# Designing a minibinder against TsaE

An isoleucine on a short helix of TsaE meets strand and loop residues of a 73-residue minibinder. The target, from Chitinophagales, is a tRNA threonylcarbamoyladenosine biosynthesis protein. Binding has not been measured; every structure and outcome here is computed.

Target sequence: MTKNFSLSSLERLPDLASEIFLFCPNKKIFALSGEMGSGKTTLIGALCRMLGVKDRVTSPTFPIVNEYYATGRISHIDLYRLNSISEVLNIGIEEYLAGNEYCFIEWPQLIKILLPSDTVFIKIECDKEKRKITITSS

Starting binder: MKRVYLRGHAFRDEDGRRRYRLPRLDIDARGDRTYISSDLSWSLDEFRLVLRALLRLFERAGVDEVHFSLRVE

Here is the predicted structure of the unmutated complex.
């Protein structure tokens, strides 16, 4: 199943986050793609806030993984700096994928073959001054 | 019955190096069929790690059968 959204204002992010969860009930693994600066971390922040995260959500590009807690553990993973599957496996990616806990992954290309079949894919495309957001869920 | 089919491909890249890929992974869960595709290729050592990671994930997902084939060029 695929659903498209347009986002032209950051004020609409909470509404978009709500609609994403309504489209993807009971889904835990979210894989986000889009060019640098497209808004992946910003969207993940909105999703995390909808889940009850109170902390500021920042890009985990350097630490690779940030963990947050609301009703359970929420993992935010950024694979941008990793160059090989062996580097990804060294961080123990399997444990984040196999758990029944929310996991948001930026730059998922290296691990596409490892992603569970019920992973939600979110693609953010910049078209001039607006964002096209495509959600694919099983 | 949950079955996974791993159809691997061993080939040589532009530099003549042996590479491995899994262009498609097919999942059959009680008649519901899905697939995952990947463009990535790996060295032998990396391929072994990918296969090991997949087997661990399949075990935790309750996969009953894993079928593997490797086409060699």
């Amino acid at each position: 199943m695929t659903k498209n959204f347009s986002l032209s204002s950051l004020e609409r992010l909470p509404d978009l986050a709500s609609e994403i969860f309504l489209f993807c009930p009971n889904k835990k693994i979210f894989a986000l793609s889009g060019e640098m600066g497209s808004g992946k971390t910003t969207l993940i922040g909105a999703l995390c806030r909808m889940l009850g995260v109170k902390d500021r959500v920042t890009s985990p590009t350097f630490p690779i993984v940030n963990e947050y807690y609301a009703t359970g553990r929420i993992s935010h993973i950024d694979l941008y700096r990793l160059n090989s599957i062996s580097e990804v496996l060294n961080i123990g990616i399997e444990e984040y994928l196999a758990g029944n806990e929310y996991c948001f992954i930026e730059w998922p290309q290296l691990i596409k073959i490892l992603l569970p079949s019920d992973t939600v894919f979110i693609k953010i495309e910049c078209d001039k001054e607006k964002r096209k957001i495509t959600i694919t869920s099983s | 019955m949950k079955r996974v089919y791993l159809r691997g491909h061993a080939f040589r890249d532009e530099d003549g190096r042996r590479r491995y890929r899994l262009p498609r992974l097919d999942i059959d869960a009680r008649g519901d069929r899905t697939y995952i595709s990947s463009d990535l290729s790996w060295s032998l050592d990396e391929f072994r790690l990918v296969l090991r990671a997949l087997l661990r994930l399949f075990e935790r997902a309750g996969v009953d059968e894993v079928h593997f084939s490797l086409r060699v060029e």

The isoleucine is target Ile113. Alongside it, the binder's helix runs past target Ile85, Leu114, Glu94 and Glu95. All mutations are in the binder, and each mutant is built from and compared with the baseline, the best design so far.

## Leu25→Asn/Trp42→Tyr/Glu46→Tyr/Leu49→Phe

Strand residue Leu25 touches target Ile113, and loop residue Trp42 touches both Ile113 and Ile85. On the helix, Glu46 and Leu49 meet target Ile85 and Ser86, respectively. The mutant is predicted to underperform the baseline by a wide margin. It has no reliable placement, and no single mutation can be blamed.

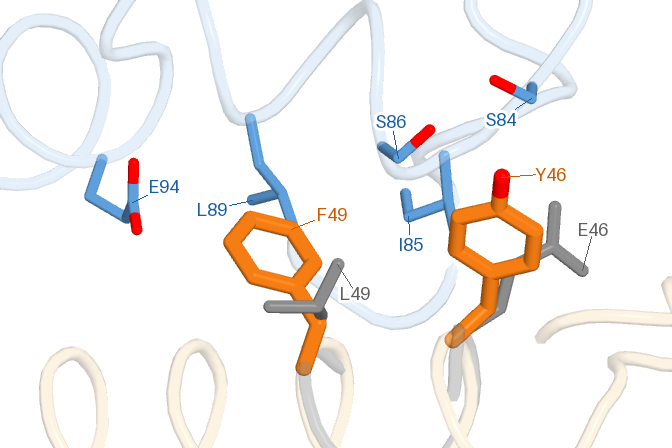
Glu46→Tyr/Leu49→Phe overlaid on the earlier pose near target Ile85 and Ser86, with old side chains gray, new ones orange and target residues blue. Each close-up shows one of several predicted models, with close polar atoms joined by dashes; a bond that most other predictions lack is treated as absent in the text.

## Ser38→Leu/Leu40→Trp/Ala53→Leu/Leu54→Ile

In the loop, Ser38 touches target Ile113 and Leu40 touches target Leu110. On the helix, Ala53 meets target Leu89 and Glu94, and Leu54 meets target Leu114. The predicted effect on binding is a large loss. No convincing complex forms, possibly because three side chains grow at once.

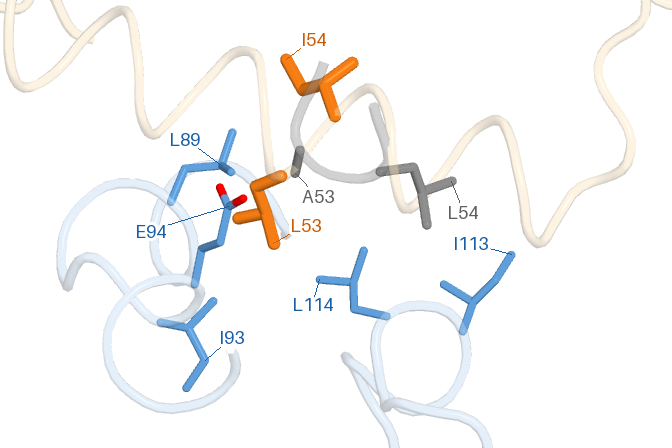
Ala53→Leu/Leu54→Ile near target Leu89, Glu94 and Leu114.

## Leu54→Val

Here only the helix residue against target Leu114 changes. Predicted binding is severely impaired, and the pose becomes uncertain. Valine is shorter and branches next to the backbone, so it may both reach less well and suit the helix less well.

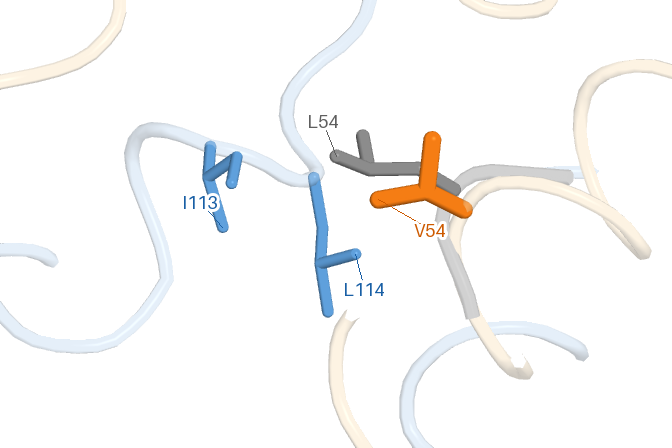
Leu54→Val beside target Ile113 and Leu114.

## Val50→Ser

Val50, on the helix, rests against target Ile85. The mutation greatly loosens the binder's predicted grip. The model finds no dependable pose, plausibly because a hydroxyl is a poor partner for isoleucine's hydrocarbon side chain.

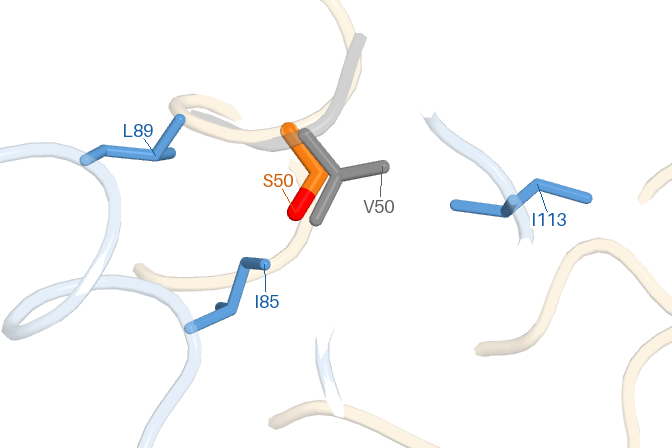
Val50→Ser overlaid on the earlier pose near target Ile85, Leu89 and Ile113.

## Ser37→Glu/Ser38→Ala/Leu40→Asn/Leu49→Gln

Strand residue Ser37 grazes target Lys112, while Ser38, Leu40 and Leu49 touch target Ile113, Leu110 and Ser86, respectively. This mutant outperforms the baseline in the prediction and replaces it.

Glu37 and Ala38 keep their predecessors' contacts. Asn40 hydrogen-bonds to the backbone of target Gln109, and Gln49 to target Ser86. Amides may suit these polar partners better than leucines do, although the gain belongs to the set as a whole.

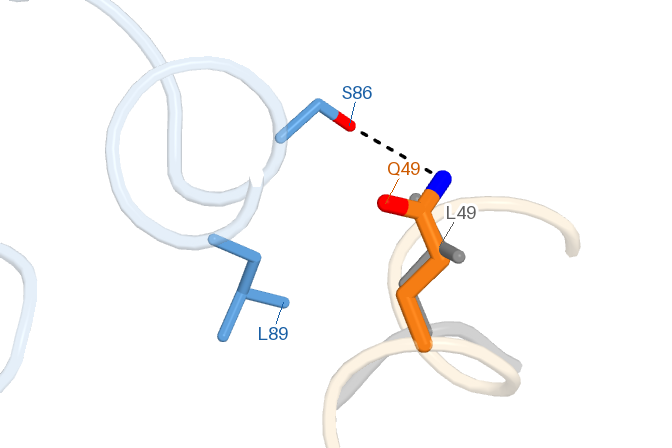
Leu49→Gln beside target Ser86 and Leu89.

## Arg52→Ala

Arg52 lies on the helix without a lasting target contact. The predicted effect is a gain, and Ala52 joins the baseline. Alanine makes no steady contact either, so the interface does not explain the result.

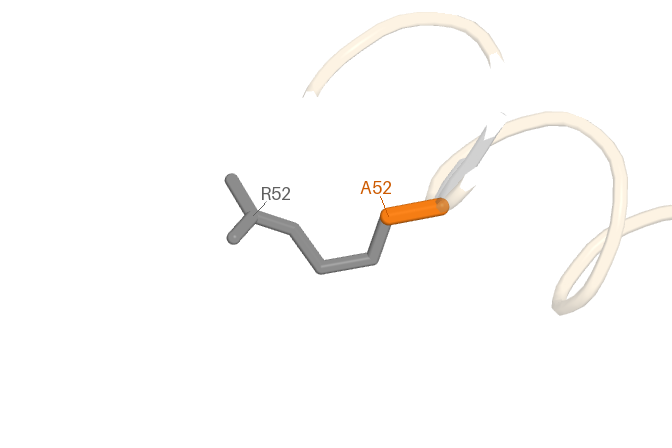
Arg52→Ala, with no target residue close enough to draw.

## Glu37→Leu

Glu37, on its strand, only brushes target Lys112. Predicted binding is badly impaired, with no trustworthy pose. So faint a contact hardly accounts for this, though both serine and glutamate give a bound model, suggesting a preference for polarity.

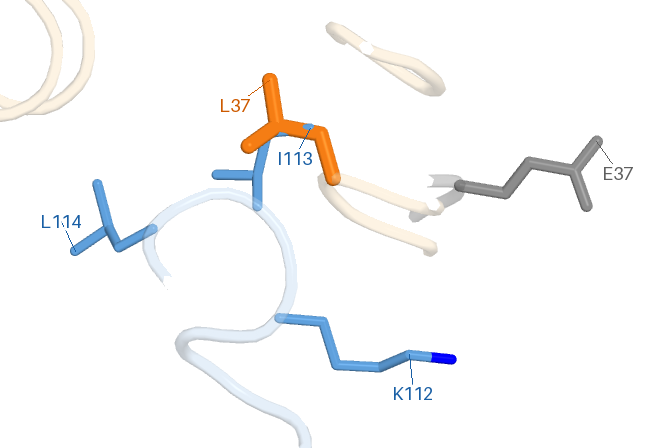
Glu37→Leu overlaid on the earlier pose near target Lys112 and Ile113.

## Asp15→Arg

This charge reversal falls on a loop residue with no steady target contact. The predicted grip stays about as it was, and the baseline retains Asp15. Arginine also finds no partner, which probably explains the indifference.

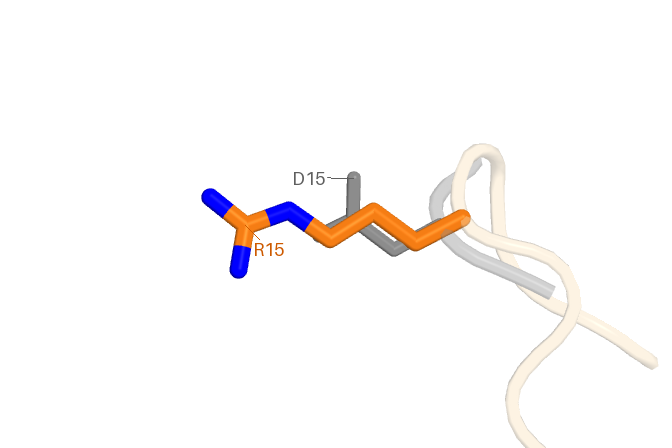
Asp15→Arg, too distant for any target residue to appear.

## Val50→Lys

The helix position against target Ile85 now receives a long, charged side chain. The mutant is predicted to fall far below the baseline and cannot be placed with confidence. Together with the serine result, this suggests that the position needs a nonpolar residue.

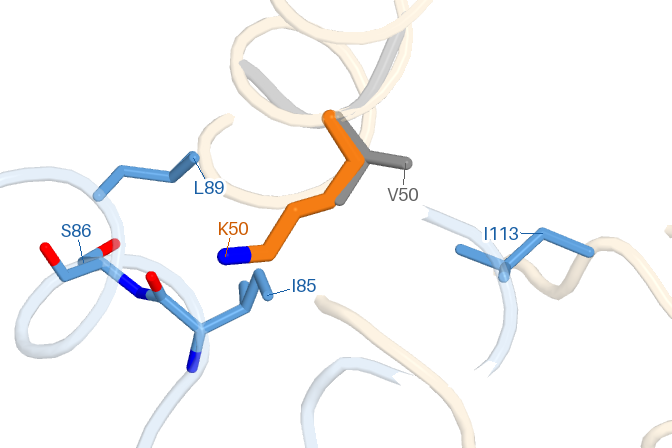
Val50→Lys overlaid on the earlier pose near target Ile85, Ser86 and Leu89.

## Pro23→Ala

Pro23 sits in a strand and makes no persistent target contact. The prediction is a large gain in binding, and the mutant becomes the baseline.

Ala23 itself only grazes target Ile113, but its neighbours change partners. Binder Arg24 now hydrogen-bonds to the backbone of target Ile113 and Leu115, and binder Asp26 meets target Ser117, while Leu25 loses its contact. Proline restricts the backbone and lacks an amide hydrogen, so removing it probably lets the strand settle against the target.

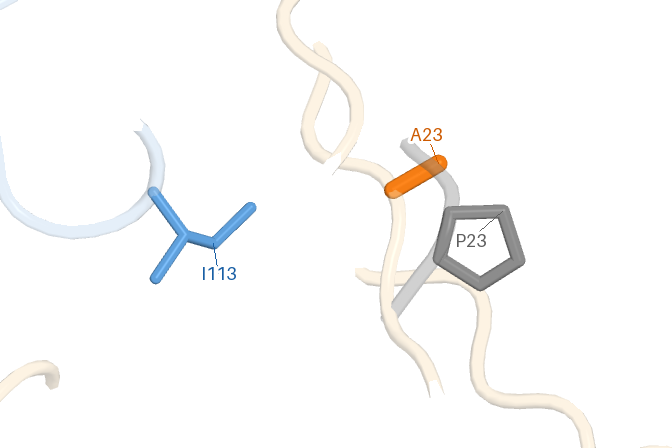
Pro23→Ala beside target Ile113.

## Ala23→Pro/Asn40→Leu/Ser43→Thr/Gln49→Leu

Ala23 brushes target Ile113, Asn40 now only skims target Gln109 and Leu110, and Gln49 hydrogen-bonds to target Ser86. Loop residue Ser43 has no steady partner. Predicted binding is strongly impaired.

Both leucines regain their original contacts, as does binder Leu25, but the Arg24 hydrogen bonds and the Asp26 contact disappear. This reversal implicates proline, though the other mutations may contribute.

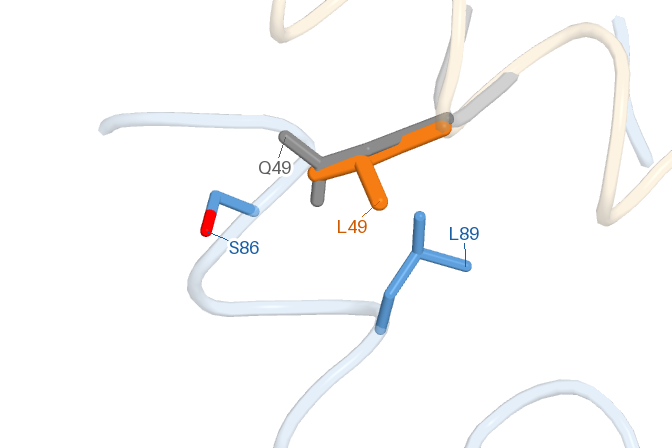
Gln49→Leu beside target Ser86 and Leu89.

## Ala23→Asp/Gln49→Lys/Leu54→Ile/Arg60→Asp

Ala23 and Gln49 face target Ile113 and Ser86, and Leu54 now touches both Ile113 and Leu114 of the target. Helix residue Arg60 forms a salt bridge with target Glu95 and rests on target Ala98. The predicted grip is loosened drastically, leaving no credible pose. Repulsion between Asp60 and target Glu95 is one possible cause among several.

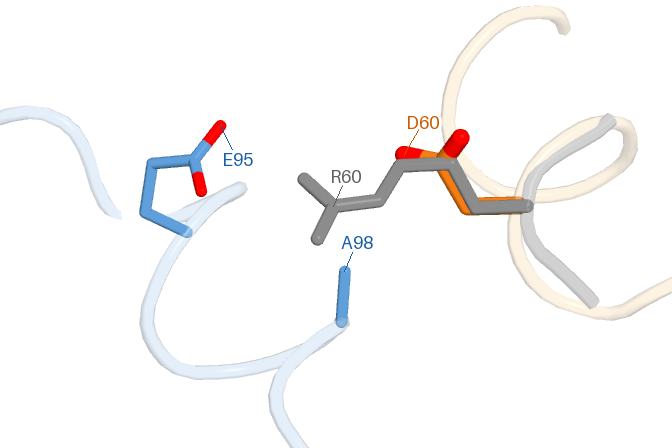
Arg60→Asp overlaid on the earlier pose near target Glu95 and Ala98.

## Ile36→Val

Strand residue Ile36 lies against target Lys112 and Ile113. The mutant roughly matches the baseline in the prediction and is not adopted. Valine keeps both contacts, so isoleucine's extra carbon appears dispensable.

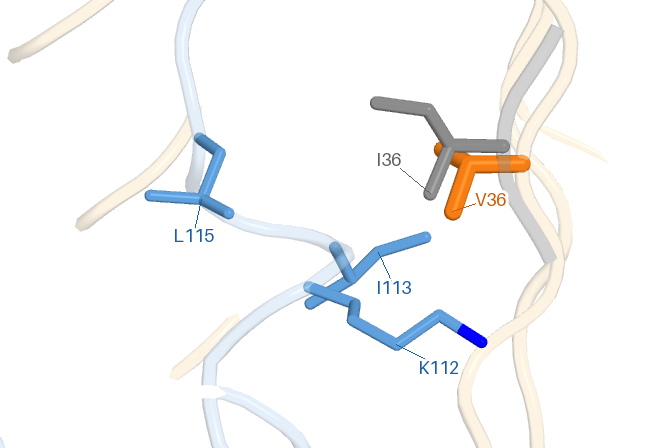
Ile36→Val beside target Lys112, Ile113 and Leu115.

## Arg24→Ser

From its strand, Arg24 hydrogen-bonds to the backbone of target Ile113 and Leu115. The predicted effect is a loss. Serine merely grazes target Ile113, and binder Ala38 loses its contact there. The short side chain probably cannot reach the groups that arginine engages.

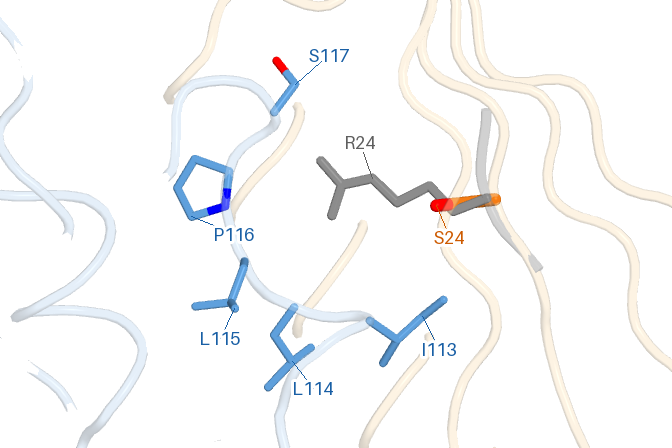
Arg24→Ser beside target Ile113 through Ser117.

## Asn40→Tyr/Glu46→Tyr/Ala53→Leu/Arg56→Pro

Asn40 skims target Gln109 and Leu110, and Glu46 touches target Ile85. Ala53 and Arg56 both meet target Glu94, the arginine through a salt bridge. Predicted binding is heavily impaired.

The tyrosines and leucine make broader contacts, but the salt bridge is gone, as is the hydrogen bond from binder Gln49. Proline may also distort the helix. Whichever mutation is responsible, more contact does not ensure a better design.

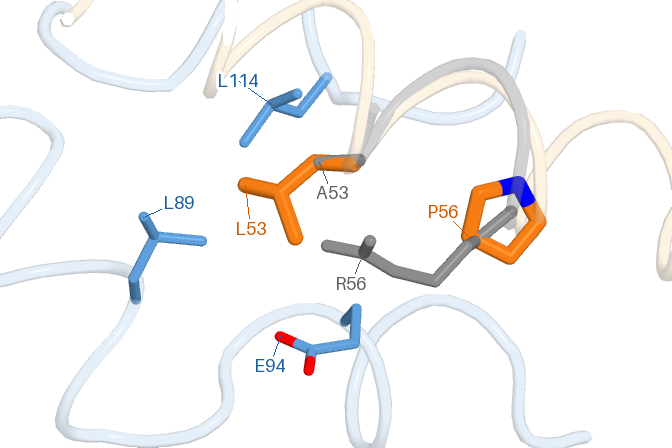
Ala53→Leu/Arg56→Pro near target Leu89, Glu94 and Leu114.

## Glu59→Arg

Glu59 is a helix residue with no steady target partner. The predicted grip is essentially unchanged, so Glu59 stays. Arginine likewise engages nothing, suggesting that positive charge needs proper placement to help near the target's glutamates.

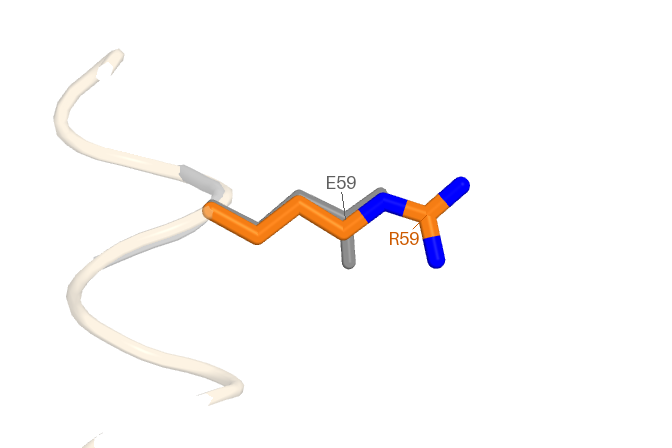
Glu59→Arg, with no target residue within drawing range.

## Arg60→Asn

On the helix, Arg60 pairs with target Glu95 and touches target Ala98. The mutant is predicted to underperform the baseline. Asparagine keeps the alanine contact but loses the salt bridge, pointing to charge and reach as arginine's contribution.

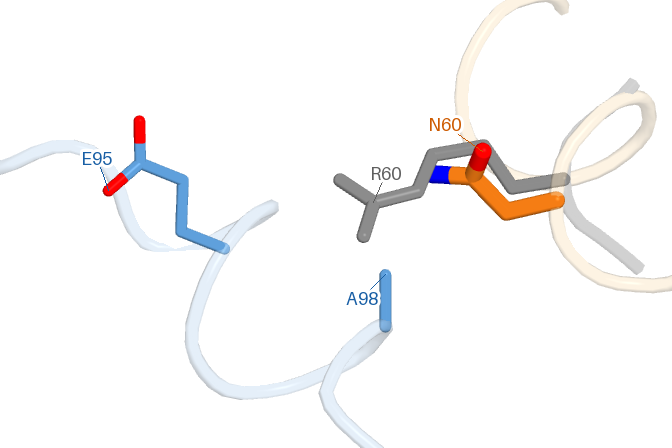
Arg60→Asn beside target Glu95 and Ala98.

## Leu22→Ser

Strand residue Leu22 packs against target Ile113. The prediction is a large loss of binding. Serine makes no lasting contact, and binder Ile36 and Ala38 lose touch with target Lys112 and Ile113, respectively. Leucine's nonpolar bulk seems to support this whole cluster.

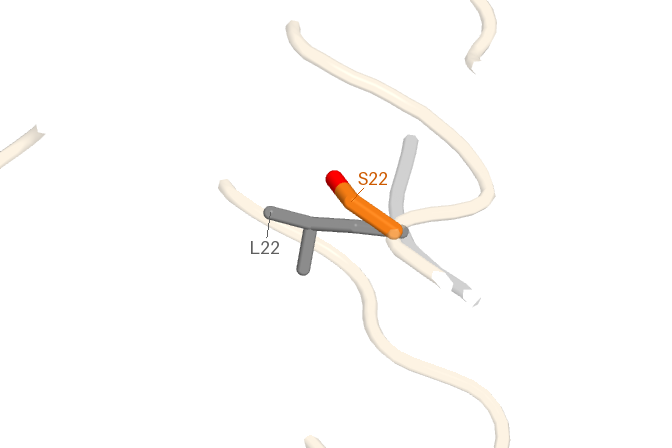
Leu22→Ser, with the old binder overlaid on the new pose and no target residue near enough to draw.

## Arg24→Gln/Asp26→Met/Ala38→Pro/Leu54→Ile

Arg24 bonds to the target backbone at Ile113 and Leu115, and nearby Asp26 touches target Ser117. Ala38 and Leu54 both meet target Ile113, and Leu54 also meets target Leu114. Predicted binding is impaired.

Pro38 and Ile54 preserve their contacts, but Gln24 keeps only the bond to target Ile113, and Met26 scarcely reaches target Ser117. Binder Asp39 also loses a salt bridge to target Lys112. These polar losses may explain the decline, though none is tested alone here.

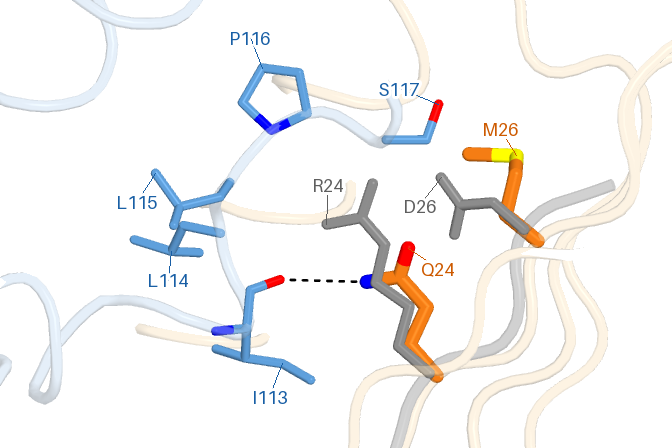
Arg24→Gln/Asp26→Met beside target Ile113, Leu115 and Ser117.

## The resulting design

The best design carries Pro23→Ala/Ser37→Glu/Ser38→Ala/Leu40→Asn/Leu49→Gln/Arg52→Ala. It is predicted to bind far better than the starting binder, and its interface is modelled with confidence.

Final binder: MKRVYLRGHAFRDEDGRRRYRLARLDIDARGDRTYIEADNSWSLDEFRQVLAALLRLFERAGVDEVHFSLRVE

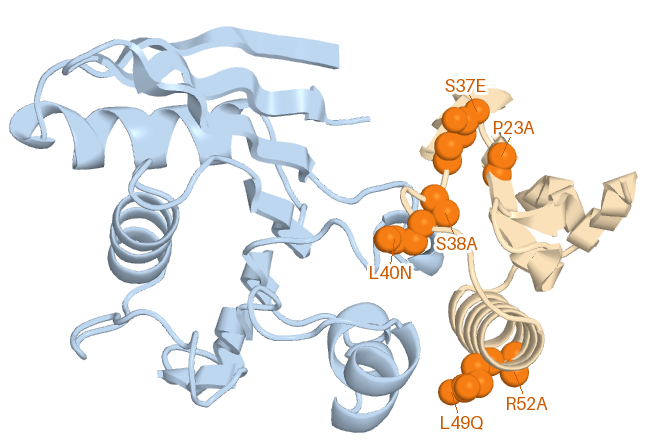
The final complex, with the target pale blue, the binder pale orange and side chains that differ from the start as orange spheres.

## What this target wants from a binder

The predictions favor nonpolar cover for target Ile113, Leu114 and Ile85. Binder Leu22, Val50 and Leu54 supply it, with isoleucine or valine at position 36. Trp42 touches both target isoleucines, though it is never varied alone.

Around this patch, they favor well-placed polar side chains. Arg24 reaches the target backbone, and Arg60 pairs with target Glu95. With less direct evidence, Arg56 suits target Glu94, Asp39 suits target Lys112, and Gln49 suits target Ser86. Alanine is preferred to proline at position 23 and to arginine at 52.

The predictions argue against polar residues at binder positions 22 and 50, leucine at 37, and shortening the side chains at 24, 54 or 60. Reversing the charge at 15 or 59, where there is no steady target contact, offers no expected benefit.